The surface this nanobody covered was a mixed one: exposed arginines and aspartates, a proline-rich loop, and a cluster of aromatic side chains. It belongs to our target, a 2'-5' RNA ligase family protein from Microbacterium.

Here is the target: MPEPRYGIFLRPDPTLAWAVTQITHALRAQFGLLSSAAFPPHVTIQGSLAITTSVEELEAAVDRAITARPPLLLINTGIRTPDPGIPIDVHTDERGEPNTELQRLAHAIFDAVLPLGVVGDDRLSPRTPQAFHAHLSLASHDLARRPDLYREVRDFVEGLPIVIPSRSFCDTVSLFEFHTERSWYDAWWETLTWRHLRSWTLR

And here is the starting nanobody: QVQLVESGGGLVQPGGSLRLSCAASRSISSFIRMGWYRQAPGKERESVASHTNDGRIYYADSVKGRFTISRDNAKNTVYLQMNSLKPEDTAVYYCTTLGPFDSPYSWGQGTQVTVSS

Modelled complex:
């Protein structure tokens, strides 16, 4: 079994979280798409993180990075296209300008986890702020392998009687530990499991 | 983080051929998907061809039978052989990758293909 990976996620408020859950579970039922449904609804701040230190050190680093950081308002600017999957884009404000508090959170968490991460391997290393683009995935890696299904899946999502909120008030950051019996470089979603380690409230 | 460098674009007459190359800074055998998108002036970027690590190959209907995607793992390079080129194929062509678990998508800077008499 491969070594565990870690994710530091911003949690959408309950209304957006429920909309995402309904959609990902519908896609699982209709198309067998698992890669997004295997996660709780989330915005990835740091994902696929491998650490060279203890989980306790990781928790402490995240705790310090988020201390005294305010809650965030995310703006849903629609499904981002082109994309091999189906992500809800929440990266900017409604005018396309930077979401300053979101960017600050992403930078702070990057700075905090950088010393704990693997160096020199972009598949394992902490993601730089330049690579950060905030979104919630409705369909991801397994749809990306099936571009022949993309249009049908996209049309199915657009036809669902599920209203996706235009805004999400987010006040929670969570840390997760991930495991798979597969390779992290292949069909990891088929056996993905996770353990919630800790949540923090932004103030 | 992974760097993608496209080459092979240029000006060609209708009916001609070009081969695009995309060299990756890391082993391409670890990507779940590599592929090509294109964007013509005033149009949305569209998927053209892709190759997944499980061996599946996708082509857009507009290019089937004319374009061939291939890869050379030893050179960490993905190719797009474009035959029977038409003016409608004029676009900037972008190489893309989809990496492992929760990796961001990567894009090259693009290479211009112009099909004009």

Numbering runs sequentially along each chain, without an antibody scheme. Nothing here was measured: the structures were predicted, and each outcome came from comparing computed interfaces. Every trial was judged against the working design, the best so far.

## Trial 1: Position 54

We began in CDR2 with D54Q, and predicted affinity decreased. The aspartate had formed a salt bridge with target R145, where glutamine offered only a hydrogen bond. The missing charge probably mattered, and D54 stayed.

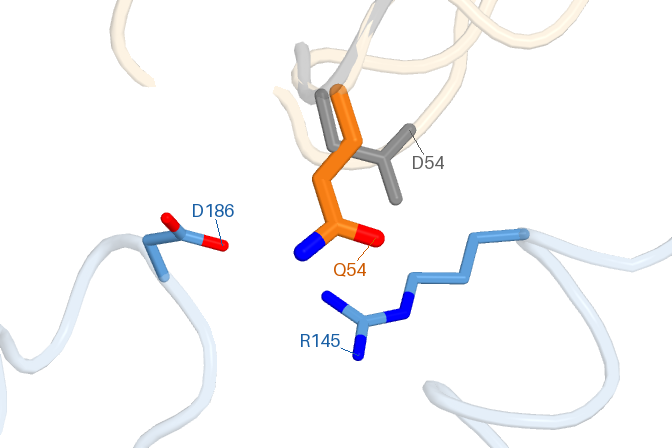
D54Q beside target R145 and D186, with the old side chain gray, the new one orange and target residues blue. The close-ups each come from a single predicted structure, whose polar contacts are dashed; only those that persist from model to model count as bonds in the text.

## Trial 2: Position 101

F101T, in CDR3, was favored by the calculation. Phenylalanine had nestled among target R5, F39, S48, F178, W184, W188 and L192, whereas threonine touched only S48. Binder P100 gained a backbone hydrogen bond to target W188, but other bonds disappeared, so the contacts don't readily explain the gain. The swap was kept.

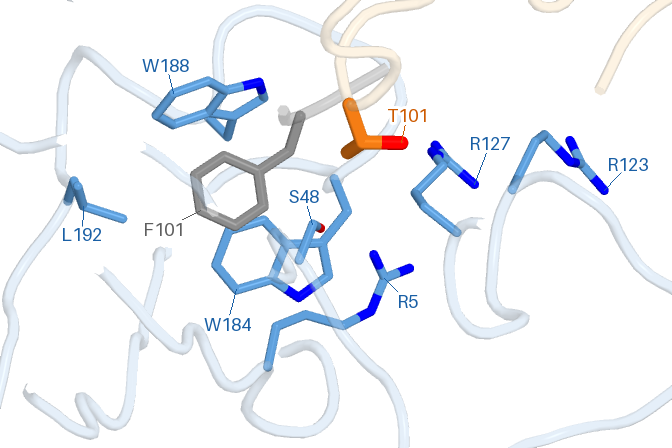
F101T with target S48, W184 and W188.

## Trial 3: Positions 33 and 53

With R33W in CDR1 and N53V in CDR2, predicted binding was much weaker. Tryptophan preserved the contacts with target P84 and A144 but lost P147, while valine could not replace asparagine's hydrogen bond to target D186. The binder also shifted. Either swap could have been responsible, and both were dropped.

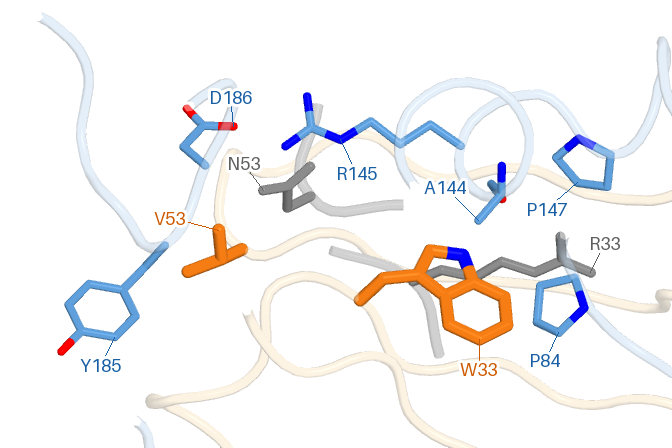
R33W and N53V with target P84, A144, P147 and D186.

## Trial 4: Position 105

Y105L, in CDR3, was expected to help. Both side chains rested against target P84, so perhaps a compact aliphatic group suited that nonpolar ring better, though no new contact confirmed it. Leucine joined the working design.

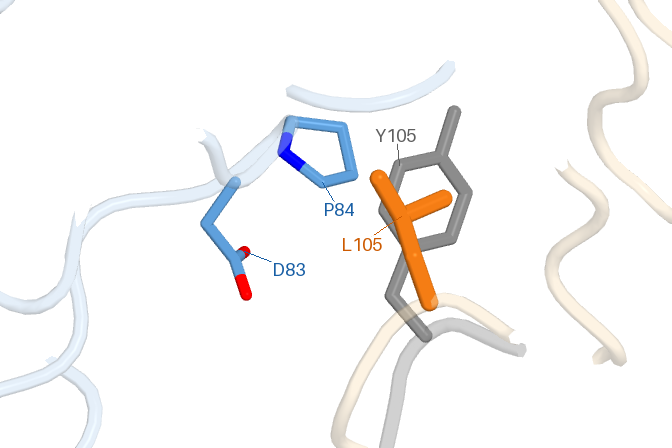
Y105L beside target D83 and P84.

## Trial 5: Positions 52 and 54

Pairing T52E with D54G decreased predicted affinity sharply. Threonine had leaned on target R145, and glutamate now took over the salt bridge that D54 had been making there. Glycine made no lasting contact, the binder moved, and its R26 lost a salt bridge to target D122. Apparently, relocating the charge was not enough. Neither swap stayed.

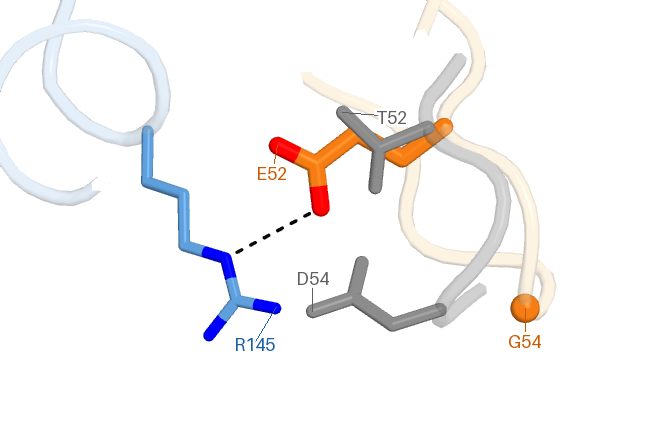
T52E and D54G near target R145, with the old binder laid onto the new pose.

## Trial 6: Position 32

I32L, in CDR1, left predicted binding about the same. Like isoleucine, leucine lay against target H141 and R145. It also reached W189, with no evident benefit, so the working design was unchanged.

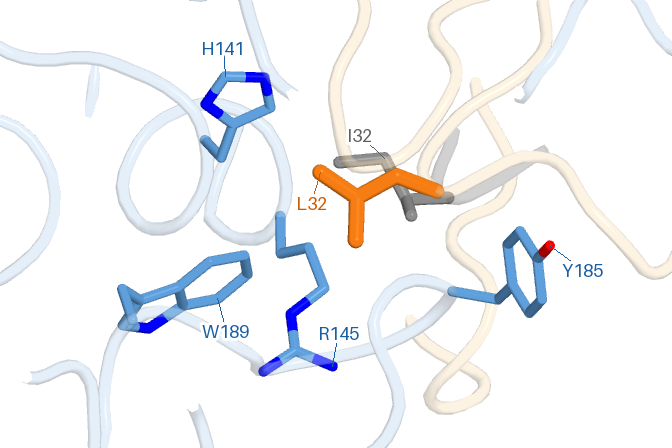
I32L with target H141, R145 and W189.

## Trial 7: Position 102

Back in CDR3, D102Y was computed to be unfavorable. Tyrosine hydrogen-bonded to target D83 and the G85 backbone, and touched H135, S140 and H141. But aspartate's salt bridge to target R127 was gone, a loss that may have outweighed those additions. D102 remained.

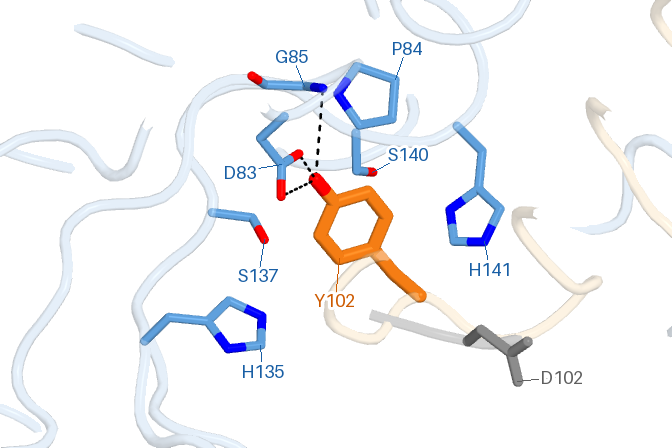
D102Y with target D83, G85, H135, S140 and H141.

## Trial 8: Positions 26 and 56

R26F in CDR1 together with R56K in CDR2 was strongly disfavored by the calculation. R26 had paired with target D122, and R56 had lain against target R146 despite their like charges. Neither replacement held a contact, and the binder sat differently, making the blame hard to divide. Both arginines stayed.

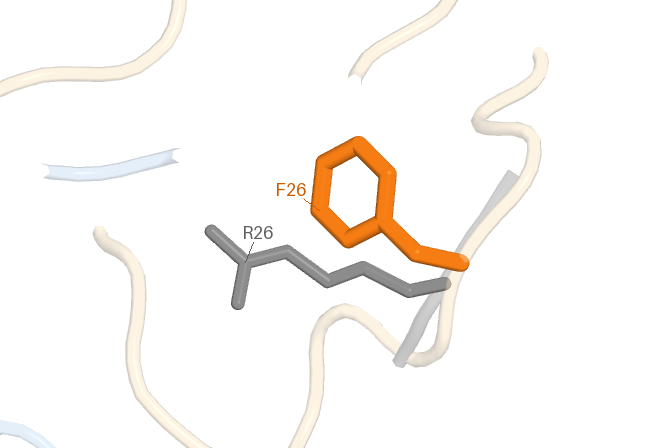
R26F, with the old binder laid onto the new pose and no target residue close enough to draw.

## Trial 9: Positions 32 and 104

When I32L was combined with P104E in CDR3, predicted affinity increased. Leucine again reached target W189. Proline had only grazed the target, whereas glutamate formed a salt bridge with its R80 and a hydrogen bond with its H133. Since I32L alone had been neutral, P104E probably supplied the gain. Both were carried forward.

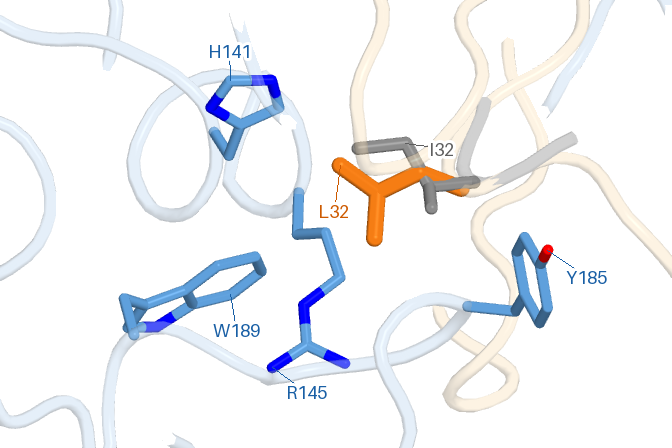
I32L among target H141, R145, Y185 and W189.

## Trial 10: Positions 26 and 33

R26H with R33V was expected to hurt. Histidine reduced the salt bridge with target D122 to a hydrogen bond. Valine touched target A144 and R145 but gave up P84 and the hydrogen bond to A144's backbone. Either loss could have mattered, and the pair was set aside.

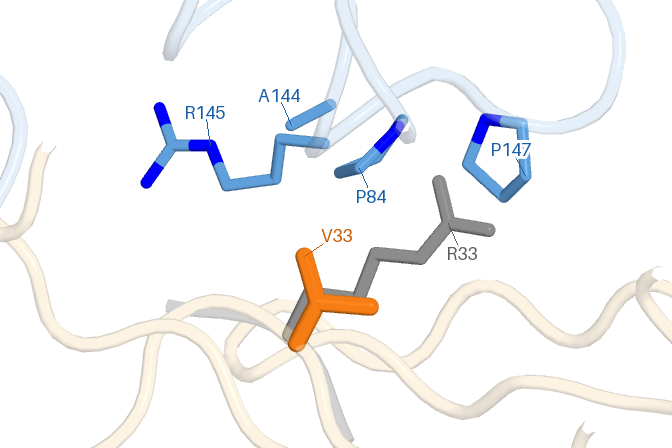
R33V with target P84, A144 and R145.

## Trial 11: Positions 101 and 102

T101S plus D102P made predicted binding far weaker. Serine lost threonine's contact with target S48, and proline lost the backbone hydrogen bond to target H141. Proline lacks an amide hydrogen and restricts the backbone, so it may have disturbed the loop, though its effect was not isolated. Neither was kept.

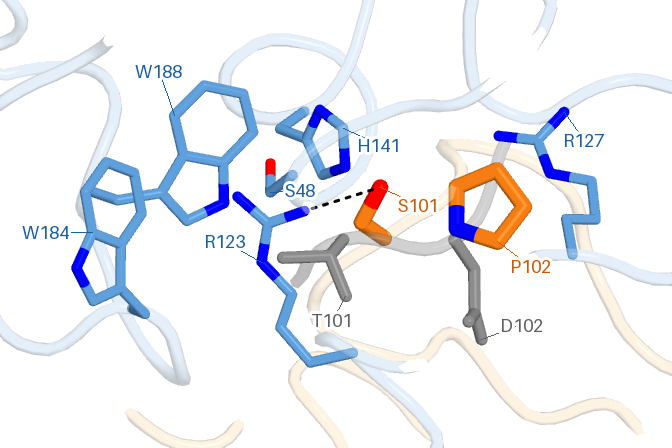
T101S and D102P with target S48, R127 and H141.

## Trial 12: Positions 103 and 104

S103E with E104S made no appreciable difference to predicted affinity. Position 104 surrendered its bonds to target R80 and H133, while position 103, previously hardly engaged, met target T44 and hydrogen-bonded to H135. The changes may have cancelled, and the working design stood.

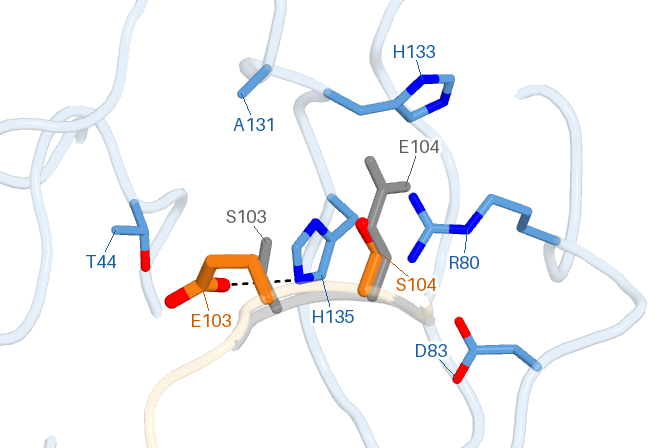
S103E and E104S with target T44, R80, H133 and H135.

## Trial 13: Position 33

The calculation disfavored R33Y. Tyrosine still touched target P84 but lost arginine's hold on A144, including the backbone hydrogen bond. Binder R26 also lost its salt bridge to target D122. Arginine's long, flexible reach seemed the better fit, and it stayed.

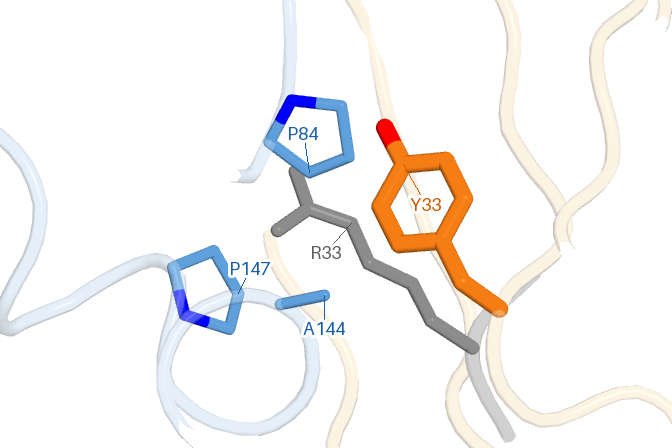
R33Y beside target P84, A144 and P147.

## Trial 14: Positions 56 and 104

With R56Y and E104D, predicted affinity decreased. Tyrosine gave up arginine's contact with target R146 and only brushed R145. The shorter aspartate still paired with target R80, but sat near the target's negatively charged D83. Lost packing, repulsion or both could explain this, and neither swap was retained.

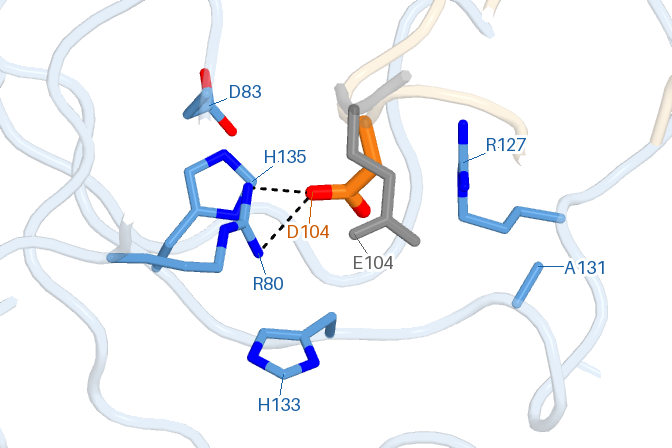
E104D with target R80, D83 and H133.

## Trial 15: Positions 58 and 103

Y58W in CDR2 and S103Y in CDR3 together gave stronger predicted binding. Tryptophan covered target P147 and D148, as tyrosine had. The new Y103 lay against target D83, S140 and H141, hydrogen-bonding to D83 and the G85 backbone. You may recognize that patch from D102Y; this time it was filled without sacrificing D102. That may explain the gain, although neither swap was tested alone. Both were kept.

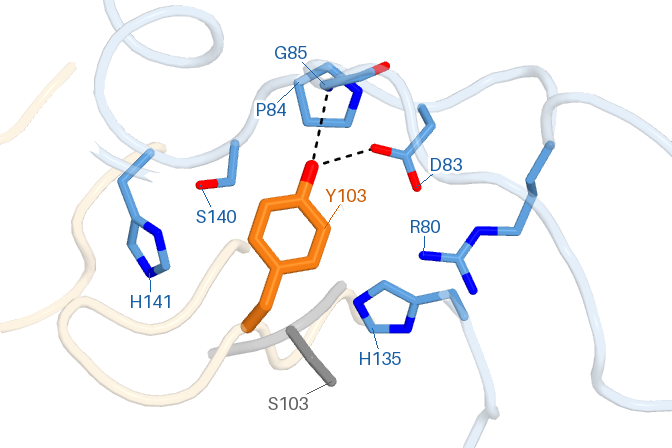
S103Y with target D83, G85, S140 and H141.

## What this target wants

The best design carried I32L, Y58W, F101T, S103Y, P104E and Y105L. Its interface was confidently modelled, and its predicted binding was far stronger than at the start.

Here is its sequence: QVQLVESGGGLVQPGGSLRLSCAASRSISSFLRMGWYRQAPGKERESVASHTNDGRIWYADSVKGRFTISRDNAKNTVYLQMNSLKPEDTAVYYCTTLGPTDYELSWGQGTQVTVSS

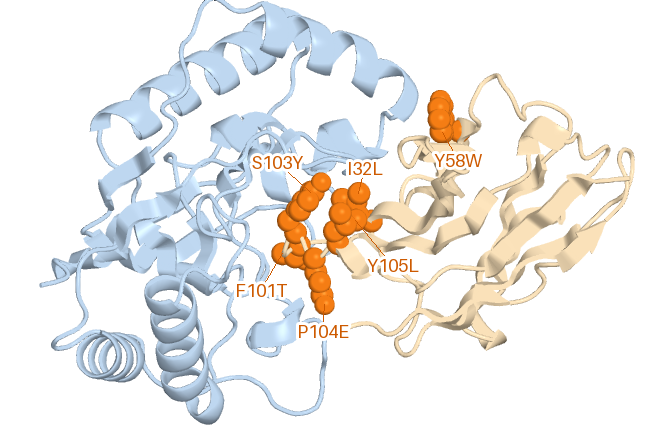
The final complex, with the target pale blue, the binder pale orange and side chains that differ from the start as orange spheres.

So what should you take away? The predictions favored well-placed charges: binder R26 against target D122, D54 against target R145, and D102 against target R127. Glutamate at binder position 104 probably helped too, although its salt bridge was absent from the final model.

Around those charges, they favored binder arginines at 33 and 56, reaching the target's backbone; threonine at 101 beside target S48; tyrosine at 103 near target D83 and H141; leucine at 105 against target P84; and an aromatic ring at 58 over target P147.

They argued against neutralizing binder D54 or D102 and against putting an aromatic ring at 33. Replacing R26 or R56, or introducing glycine at 54 or proline at 102, was also disfavored, though only tested in pairs. And as positions 101 and 102 showed, more contacts did not always mean stronger predicted binding.